Biochemist: Which surface of the target does this minibinder cover?

Structural biologist: A largely hydrophobic patch on a Halomonadaceae lysozyme, formed mainly by its N-terminal helix and a helix and loop near its C-terminus. No binder here has been made or assayed; structures and outcomes alike are computed.

Biochemist: The target sequence is: MMSESPRLLTGLALAMGLAIVMPYEGLSYRTYLDPIGIPTICYGHTGSDVQSGQEHSAEECEALLKQDLGEALDVVDQSVKVAQPITRRAALASFVYNVGERNFRRSTLLERLNEGNVQAACDEMTRWVYAGHGEHQRALQGLVRRRAMERRLCLYGIDPPTPEESPP

The 72-residue starting binder, our first baseline, is: MTLKEKVEAFINKAVSLMDDDEYKNAKIDKFELDEETGELDVTIVNKDDDGYVIEEQDLRFTREFLEIFFGV

Here is the predicted structure of the unmutated complex.
Amino acid sequence: MMSESPRLLTGLALAMGLAIVMPYEGLSYRTYLDPIGIPTICYGHTGSDVQSGQEHSAEECEALLKQDLGEALDVVDQSVKVAQPITRRAALASFVYNVGERNFRRSTLLERLNEGNVQAACDEMTRWVYAGHGEHQRALQGLVRRRAMERRLCLYGIDPPTPEESPP
Amino acid sequence: MTLKEKVEAFINKAVSLMDDDEYKNAKIDKFELDEETGELDVTIVNKDDDGYVIEEQDLRFTREFLEIFFGV
Repeated sequence: MMSESPRLLTGLALAMGLAIVMPYEGLSYRTYLDPIGIPTICYGHTGSDVQSGQEHSAEECEALLKQDLGEALDVVDQSVKVAQPITRRAALASFVYNVGERNFRRSTLLERLNEGNVQAACDEMTRWVYAGHGEHQRALQGLVRRRAMERRLCLYGIDPPTPEESPP
Repeated sequence: MTLKEKVEAFINKAVSLMDDDEYKNAKIDKFELDEETGELDVTIVNKDDDGYVIEEQDLRFTREFLEIFFGV
């Protein structure tokens, strides 16, 4: 007997991730340059598809966020060795969306999580509060608040009950 | 909005994001709040257009999650 489809659980993780990300990323319907000159639009979307002078509808911005967050969730699911509760998956996806796939894959957070140390893994999120580089690096209060919320969601999750074992 | 209405809205959003007509009938079948722990047990049932159950998903929301996500 096959397990139930994970599609509903993935949909729930995406909905949670949207709810987490949208308040923290801000929204611009028009292309702008971020502080280091990268063309950005909507909820912080960047990439070669972003052109100067673009404008997107609210629906287009949400579709971009869904796509980008879906990619972040895929990174989470590919990187973790053990199934995680949907709330932790959503918190991690929000984290990956903000700090980037490379930083996540190299993180002590991921190492701790794959060792089974959930508390230490979620606590690592709170270190990711800086912007800038080298001696220009400084903590941003918005990131501090976001990481604190993401850490709590990482720790305190929805756990489906253990499925009943079914003989074949 | 009540807690149940907030949870229903969350589930409806999740189904919309799946963009999958197979899940258009998904709804809450069970909604039980444990007053001692503050934990919420929810069952979501998805049925086909003929009313046959095609998927059930049990979820347990912790008190901390409810506070963070739904503000309760």

What happens in the first round, with A14→I, E55→N and F61→L?

Structural biologist: Binder A14 rests on target L12, E55 grazes target L8, and F61 meets target I158. The mutations are expected to reduce affinity greatly. No reliable pose emerges, so contacts cannot explain why.

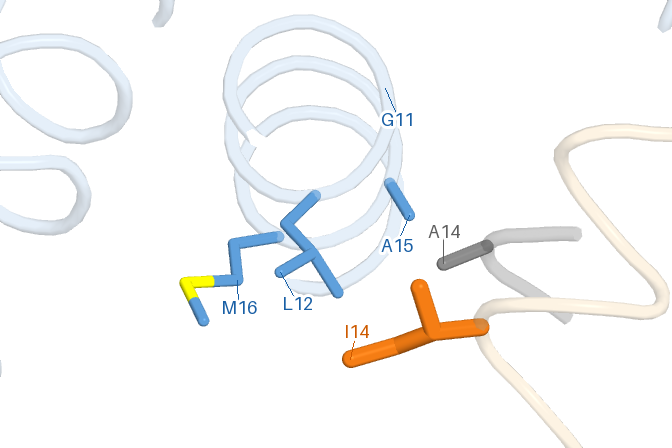
A14→I near target G11, L12, A15 and M16, with the old side chain gray, the new orange and target residues blue. Only one of the repeated predictions is pictured each time, with dashes for its possible hydrogen bonds; the description keeps to bonds found in a majority of the models.

Biochemist: And F65→K with F69→V, in the binder's second helix?

Structural biologist: F65 covers target M16, T87, L153 and I158; F69 covers M16 and A19. The predicted effect is negative. Lysine hydrogen-bonds to T87 but leaves those hydrophobic partners, and valine keeps only M16, suggesting too much nonpolar contact is lost.

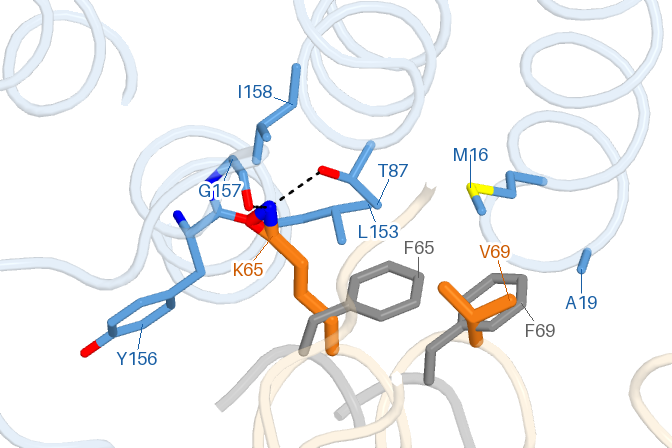
F65→K and F69→V near target M16, A19, T87 and L153.

Biochemist: What about F61→Y and F65→Y?

Structural biologist: Both original rings touch target I158. This variant is far inferior by the score. Binder Y61 has no stable partner, and Y65 retains just target T87 and L153. The hydroxyls may be costly to bury.

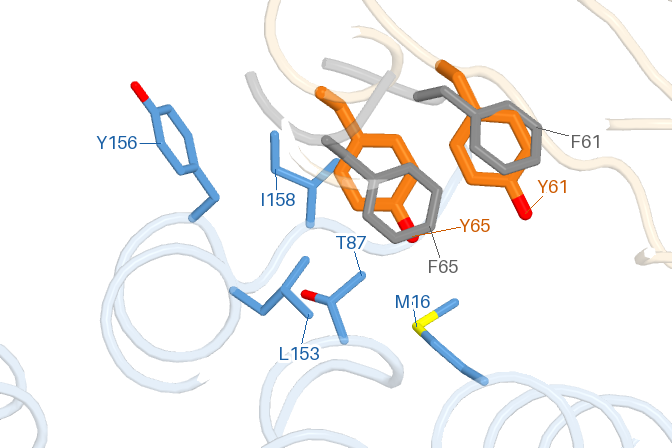
F61→Y and F65→Y near target M16, T87, L153 and I158.

Biochemist: V42→F with F69→L?

Structural biologist: V42 makes no lasting contact, while F69 lies against target M16 and A19. The variant is less likely to bind, by the model. Binder F42 adds no contact and L69 only brushes target A19, so leucine probably lacks the reach.

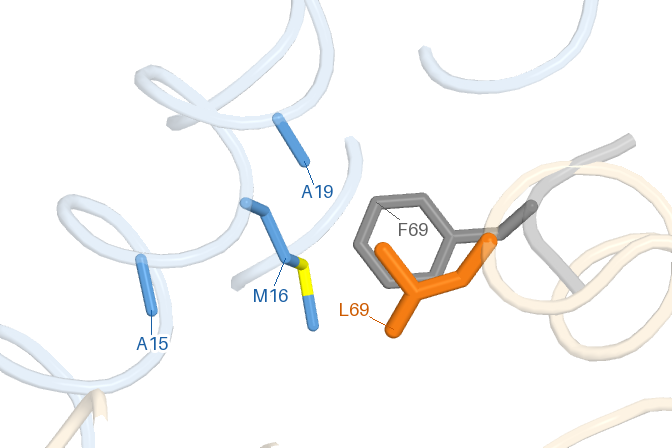
F69→L near target A15, M16 and A19.

Biochemist: How do E55→A and E56→Y fare, in the third strand?

Structural biologist: E55 skims target L8, and E56 has no regular partner. Predicted affinity is essentially unchanged, so the baseline stays. Both replacements merely graze the target's N-terminal residues, perhaps too lightly to matter.

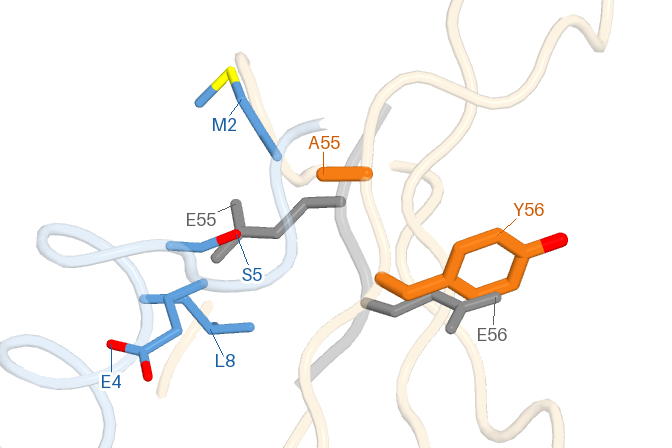
E55→A and E56→Y near target M2, E4, S5 and L8.

Biochemist: And F10→L, I44→V and I68→T?

Structural biologist: F10 contacts target L12, A15 and M16; I44 contacts L8; I68 contacts M149, R152 and L153. The set is expected to enhance affinity and becomes the baseline. Leucine and valine keep those partners, while threonine now hydrogen-bonds to R152. That bond may help, though no mutation is isolated.

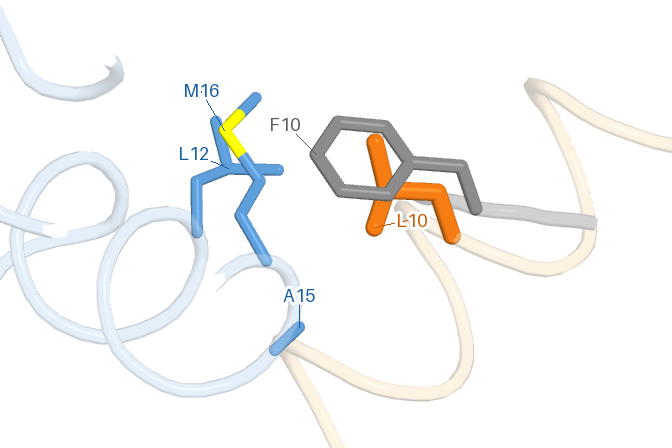
F10→L near target L12, A15 and M16.

Biochemist: From there, E55→R and T68→Q?

Structural biologist: E55 now leans on target L8, and T68 bonds to target R152. The predicted effect is strongly negative. Arginine only skims the target's N-terminus, and glutamine loses the bond and target M149. Repulsion between the new arginine and target R7 could contribute.

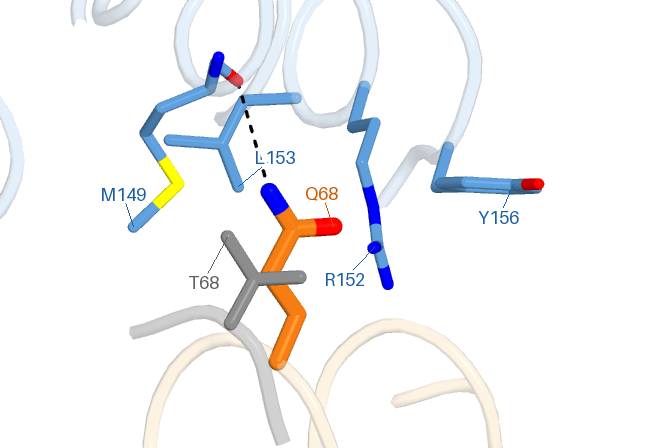
T68→Q near target M149, R152, L153 and Y156.

Biochemist: What of V44→M and T62→S?

Structural biologist: V44 touches target L8, and T62, in a loop, hydrogen-bonds to target Y156's backbone. The pair is superior by the score and is carried forward. Methionine also reaches target L12, while serine keeps the bond and adds target I158. Either could improve the packing.

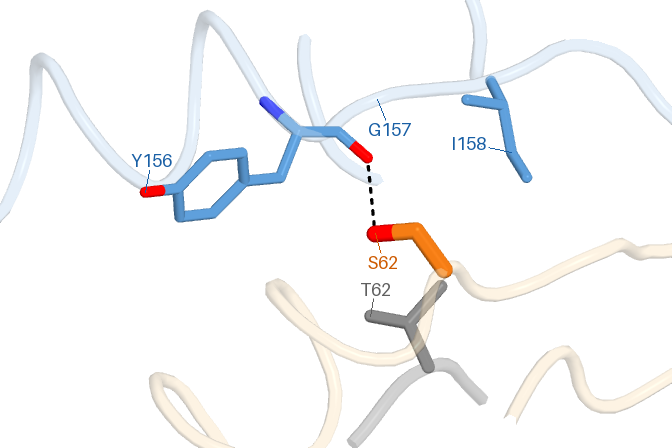
T62→S near target Y156, G157 and I158.

Biochemist: A14→M with F61→L?

Structural biologist: A14 sits against target G11 and L12, and F61 now against M16 and T87. Binding is much less likely, by the model. The pose shifts: methionine takes target L12, A15 and M16 from binder L10, and L61 meets target I158. The larger residue may crowd closely fitted helices.

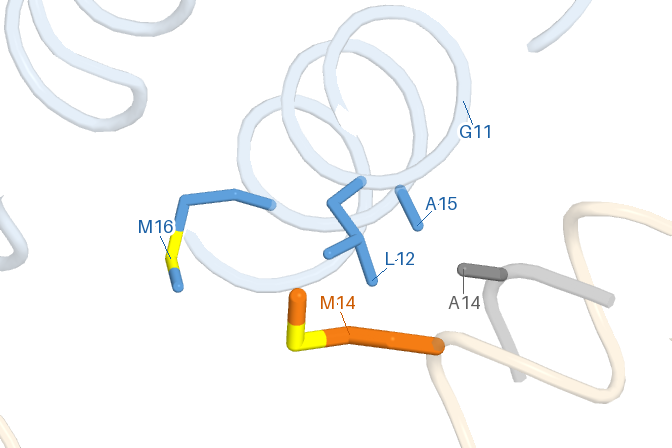
A14→M near target G11, L12, A15 and M16.

Biochemist: And a round with I11→F and F65→V?

Structural biologist: I11 has no persistent contact; F65 touches target M16, T87 and L153. The predicted effect is positive, and both join the baseline. Binder F11 brushes target L8 and L12, while valine fits against T87, L153 and Y156. A compact nonpolar group may suit that spot.

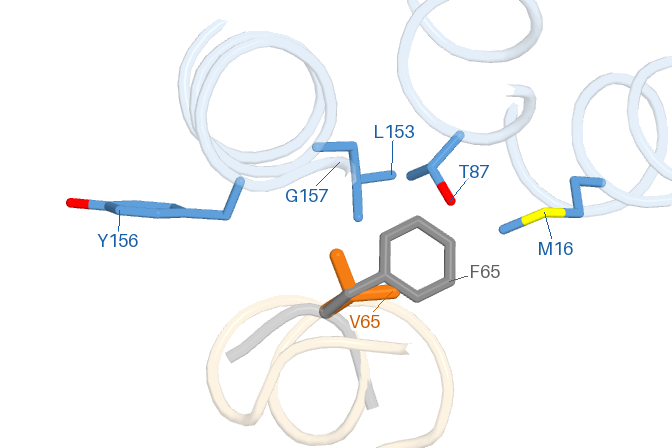
F65→V near target M16, T87, L153 and Y156.

Biochemist: How about L17→E and F69→M?

Structural biologist: L17 contacts target L14, A15, L18 and K66; F69 spans M16, A19, I20 and L153. These mutations are expected to reduce affinity. Glutamate gains a salt bridge to K66 but gives up L14 and A15, and methionine misses A19 and I20. The bridge apparently cannot repay the lost packing.

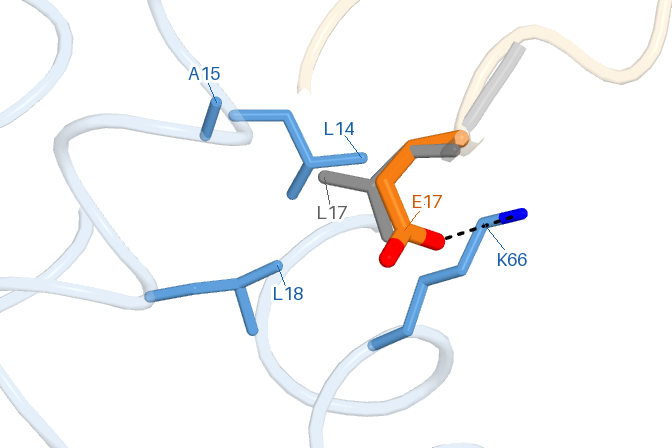
L17→E near target L14, A15, L18 and K66.

Biochemist: M44→R, E55→W and S62→I?

Structural biologist: M44 covers target L8 and L12. E55 now hydrogen-bonds to the target backbone at R7 and L8, as S62 does at Y156. By the score, the result is greatly inferior. The binder docks differently, with arginine and tryptophan disengaged and isoleucine on target A19, plausibly because several anchors vanish together.

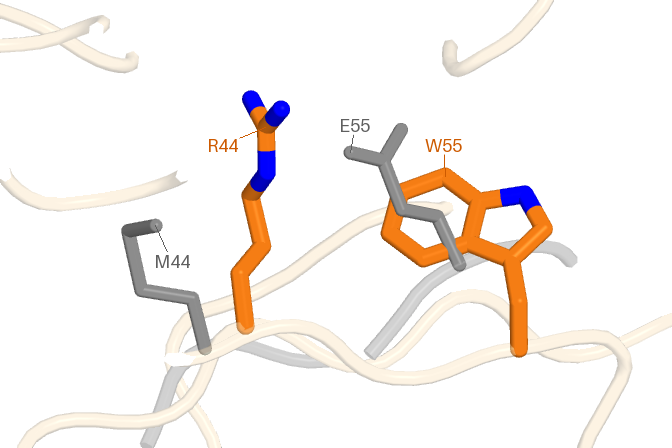
E55→W and M44→R, with the old binder laid onto the new pose and no target residue close enough to draw.

Biochemist: What do L10→I, M44→V and E64→D do?

Structural biologist: L10 meets target L12, A15 and M16; M44 meets L8 and L12; E64 meets Y156. The predicted effect is neutral, and none is kept. Isoleucine sits more loosely and valine loses L12, but aspartate forms a salt bridge with target R152, possibly compensating.

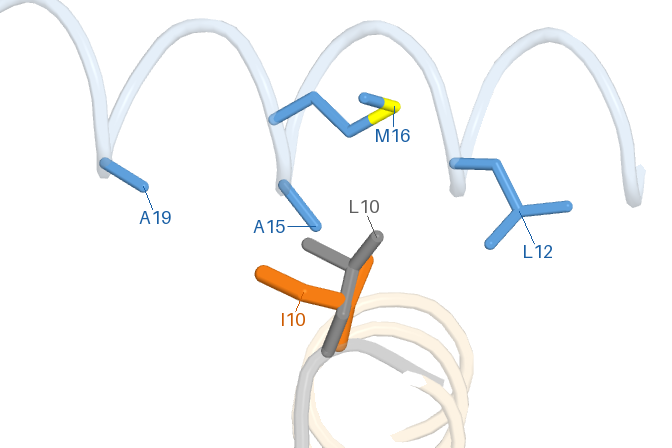
L10→I near target L12, A15, M16 and A19.

Biochemist: And D58→S with V65→F?

Structural biologist: D58 grazes target P160 and P161; V65 touches T87, L153 and Y156. The model makes this variant less likely to bind. Serine still grazes P161 and phenylalanine regains target M16, but binder S62 and F69 lose target I158 and I20, respectively. The ring may displace its neighbours.

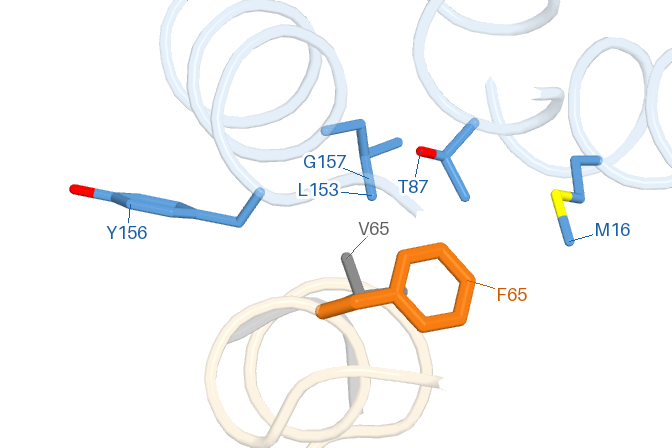
V65→F near target M16, T87, L153 and Y156.

Biochemist: L59→T with T68→Q?

Structural biologist: L59 lies on target L9 and I86; T68 on M149 and L153, bonding to R152. Expected affinity is about level, so the baseline stands. Threonine keeps I86, and glutamine holds only R152, bond included. This hints that glutamine alone does not explain its earlier result with E55→R.

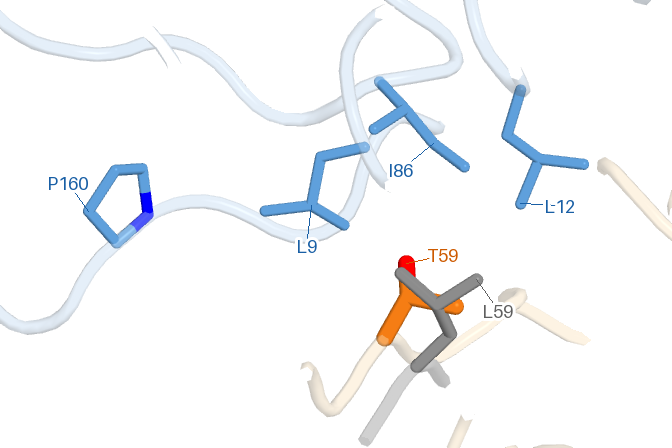
L59→T near target L9, L12, I86 and P160.

Biochemist: What about A14→F, F61→Y and F69→M?

Structural biologist: A14 faces target G11 and L12, while F61 and F69 share target M16. The predicted effect is severely negative. The model finds no convincing pose, so crowding at binder position 14 is only a guess.

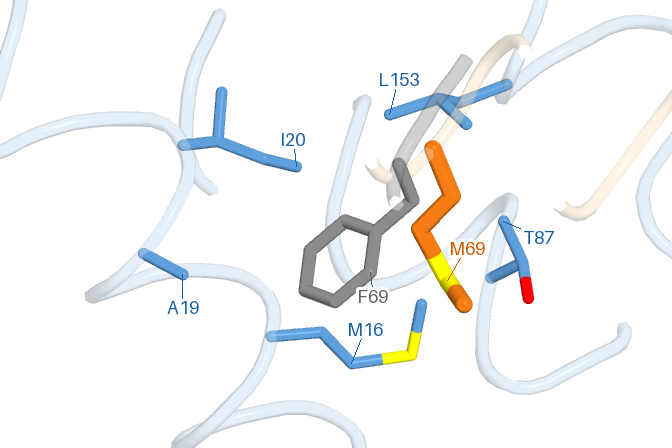
F69→M, with the variant laid onto the earlier design's pose, near target M16, A19, I20 and L153.

Biochemist: And D58→E with T68→I?

Structural biologist: D58 skims target P160 and P161, and T68 bonds to target R152. This pair is inferior by the score. Glutamate just brushes P161. Isoleucine keeps threonine's neighbours but cannot make its bond, and binder S62 loses its own to target Y156. Those missing bonds are a likely cause.

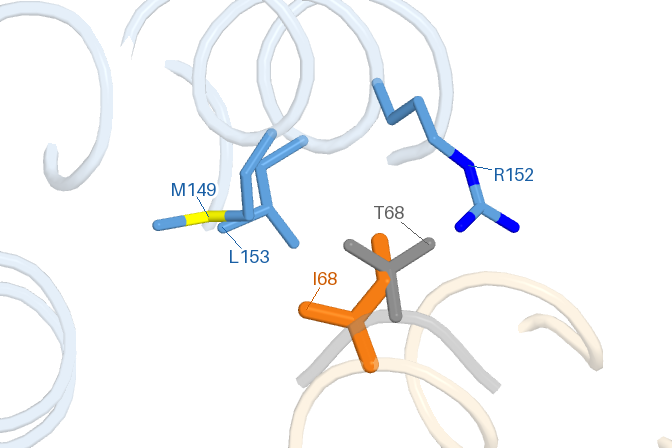
T68→I near target M149, R152 and L153.

Biochemist: L10→Y, A26→S and F69→L?

Structural biologist: L10 touches target L12, A15 and M16; A26 grazes L8; F69 spans M16, A19, I20 and L153. Together the mutations are expected to reduce affinity sharply. Tyrosine adds a bond to L12's backbone and serine changes little, but leucine loses A19 and I20. Binder K13 and A14 also shed contacts, perhaps pushed away by tyrosine.

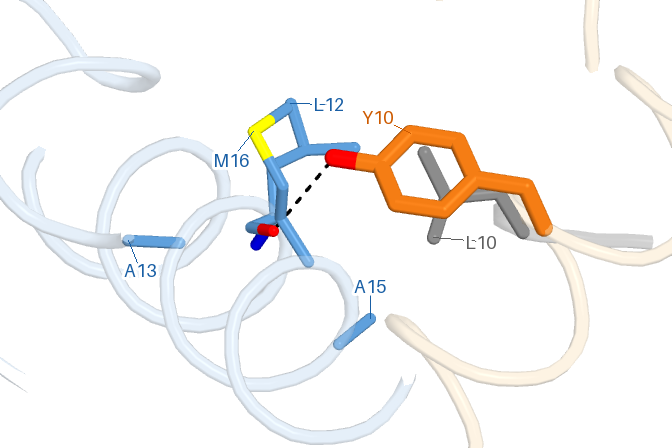
L10→Y near target L12, A13, A15 and M16.

Biochemist: How do L59→I and F69→Y compare?

Structural biologist: L59 touches target L9 and I86, and F69 that same patch around target M16. Binding is about equally likely, by the model, and neither is adopted. Isoleucine adds target L12, and tyrosine preserves all of phenylalanine's partners, suggesting the ring is what matters.

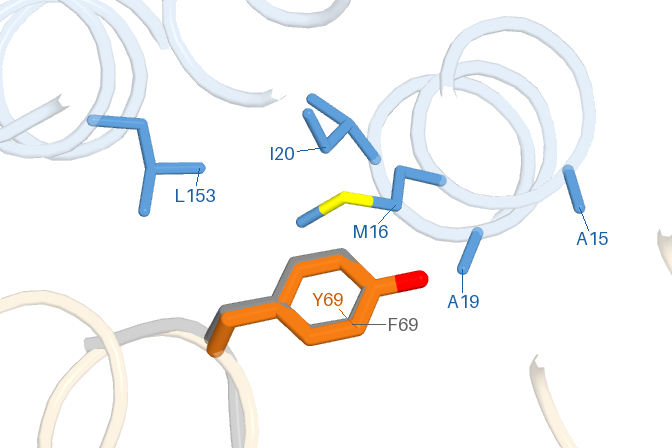
F69→Y near target M16, A19, I20 and L153.

Biochemist: Which design is best overall?

Structural biologist: The one carrying F10→L, I11→F, I44→M, T62→S, F65→V and I68→T. It is far superior to the start by the score, with a confidently predicted interface. Its sequence is: MTLKEKVEALFNKAVSLMDDDEYKNAKIDKFELDEETGELDVTMVNKDDDGYVIEEQDLRFSREVLETFFGV

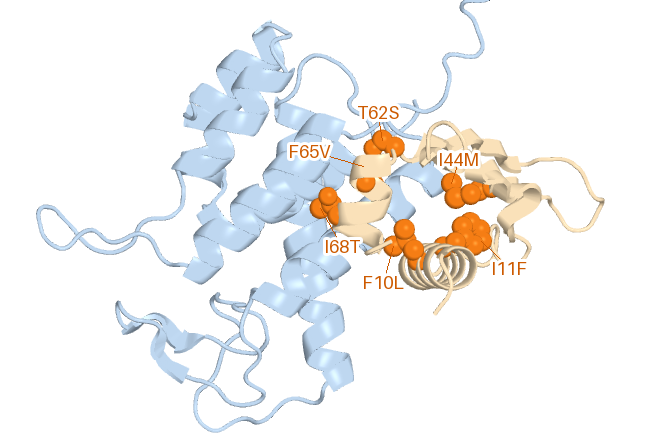
The final complex, target pale blue and binder pale orange, with side chains that differ from the start as orange spheres.

Biochemist: So what does this target want from a binder?

Structural biologist: The mutations come in groups, so individual preferences are inferred. The predictions favor nonpolar cover for the target's N-terminal helix, from binder L10, a small A14, L17, M44, F61 and an aromatic ring at 69. Against the target's C-terminal helix, they favor compact valine at 65 and threonine at 68, which both packs and hydrogen-bonds. Around this core, binder E55 and S62 bond to the target backbone, while K13 and D20, never varied, pair with target E62 and R7.

They disfavor charge at binder positions 17, 44 and 65, arginine or tryptophan at 55, and losing the ring at 69. Above all, avoid enlarging A14 while replacing F61, a combination consistently predicted to bind far less well.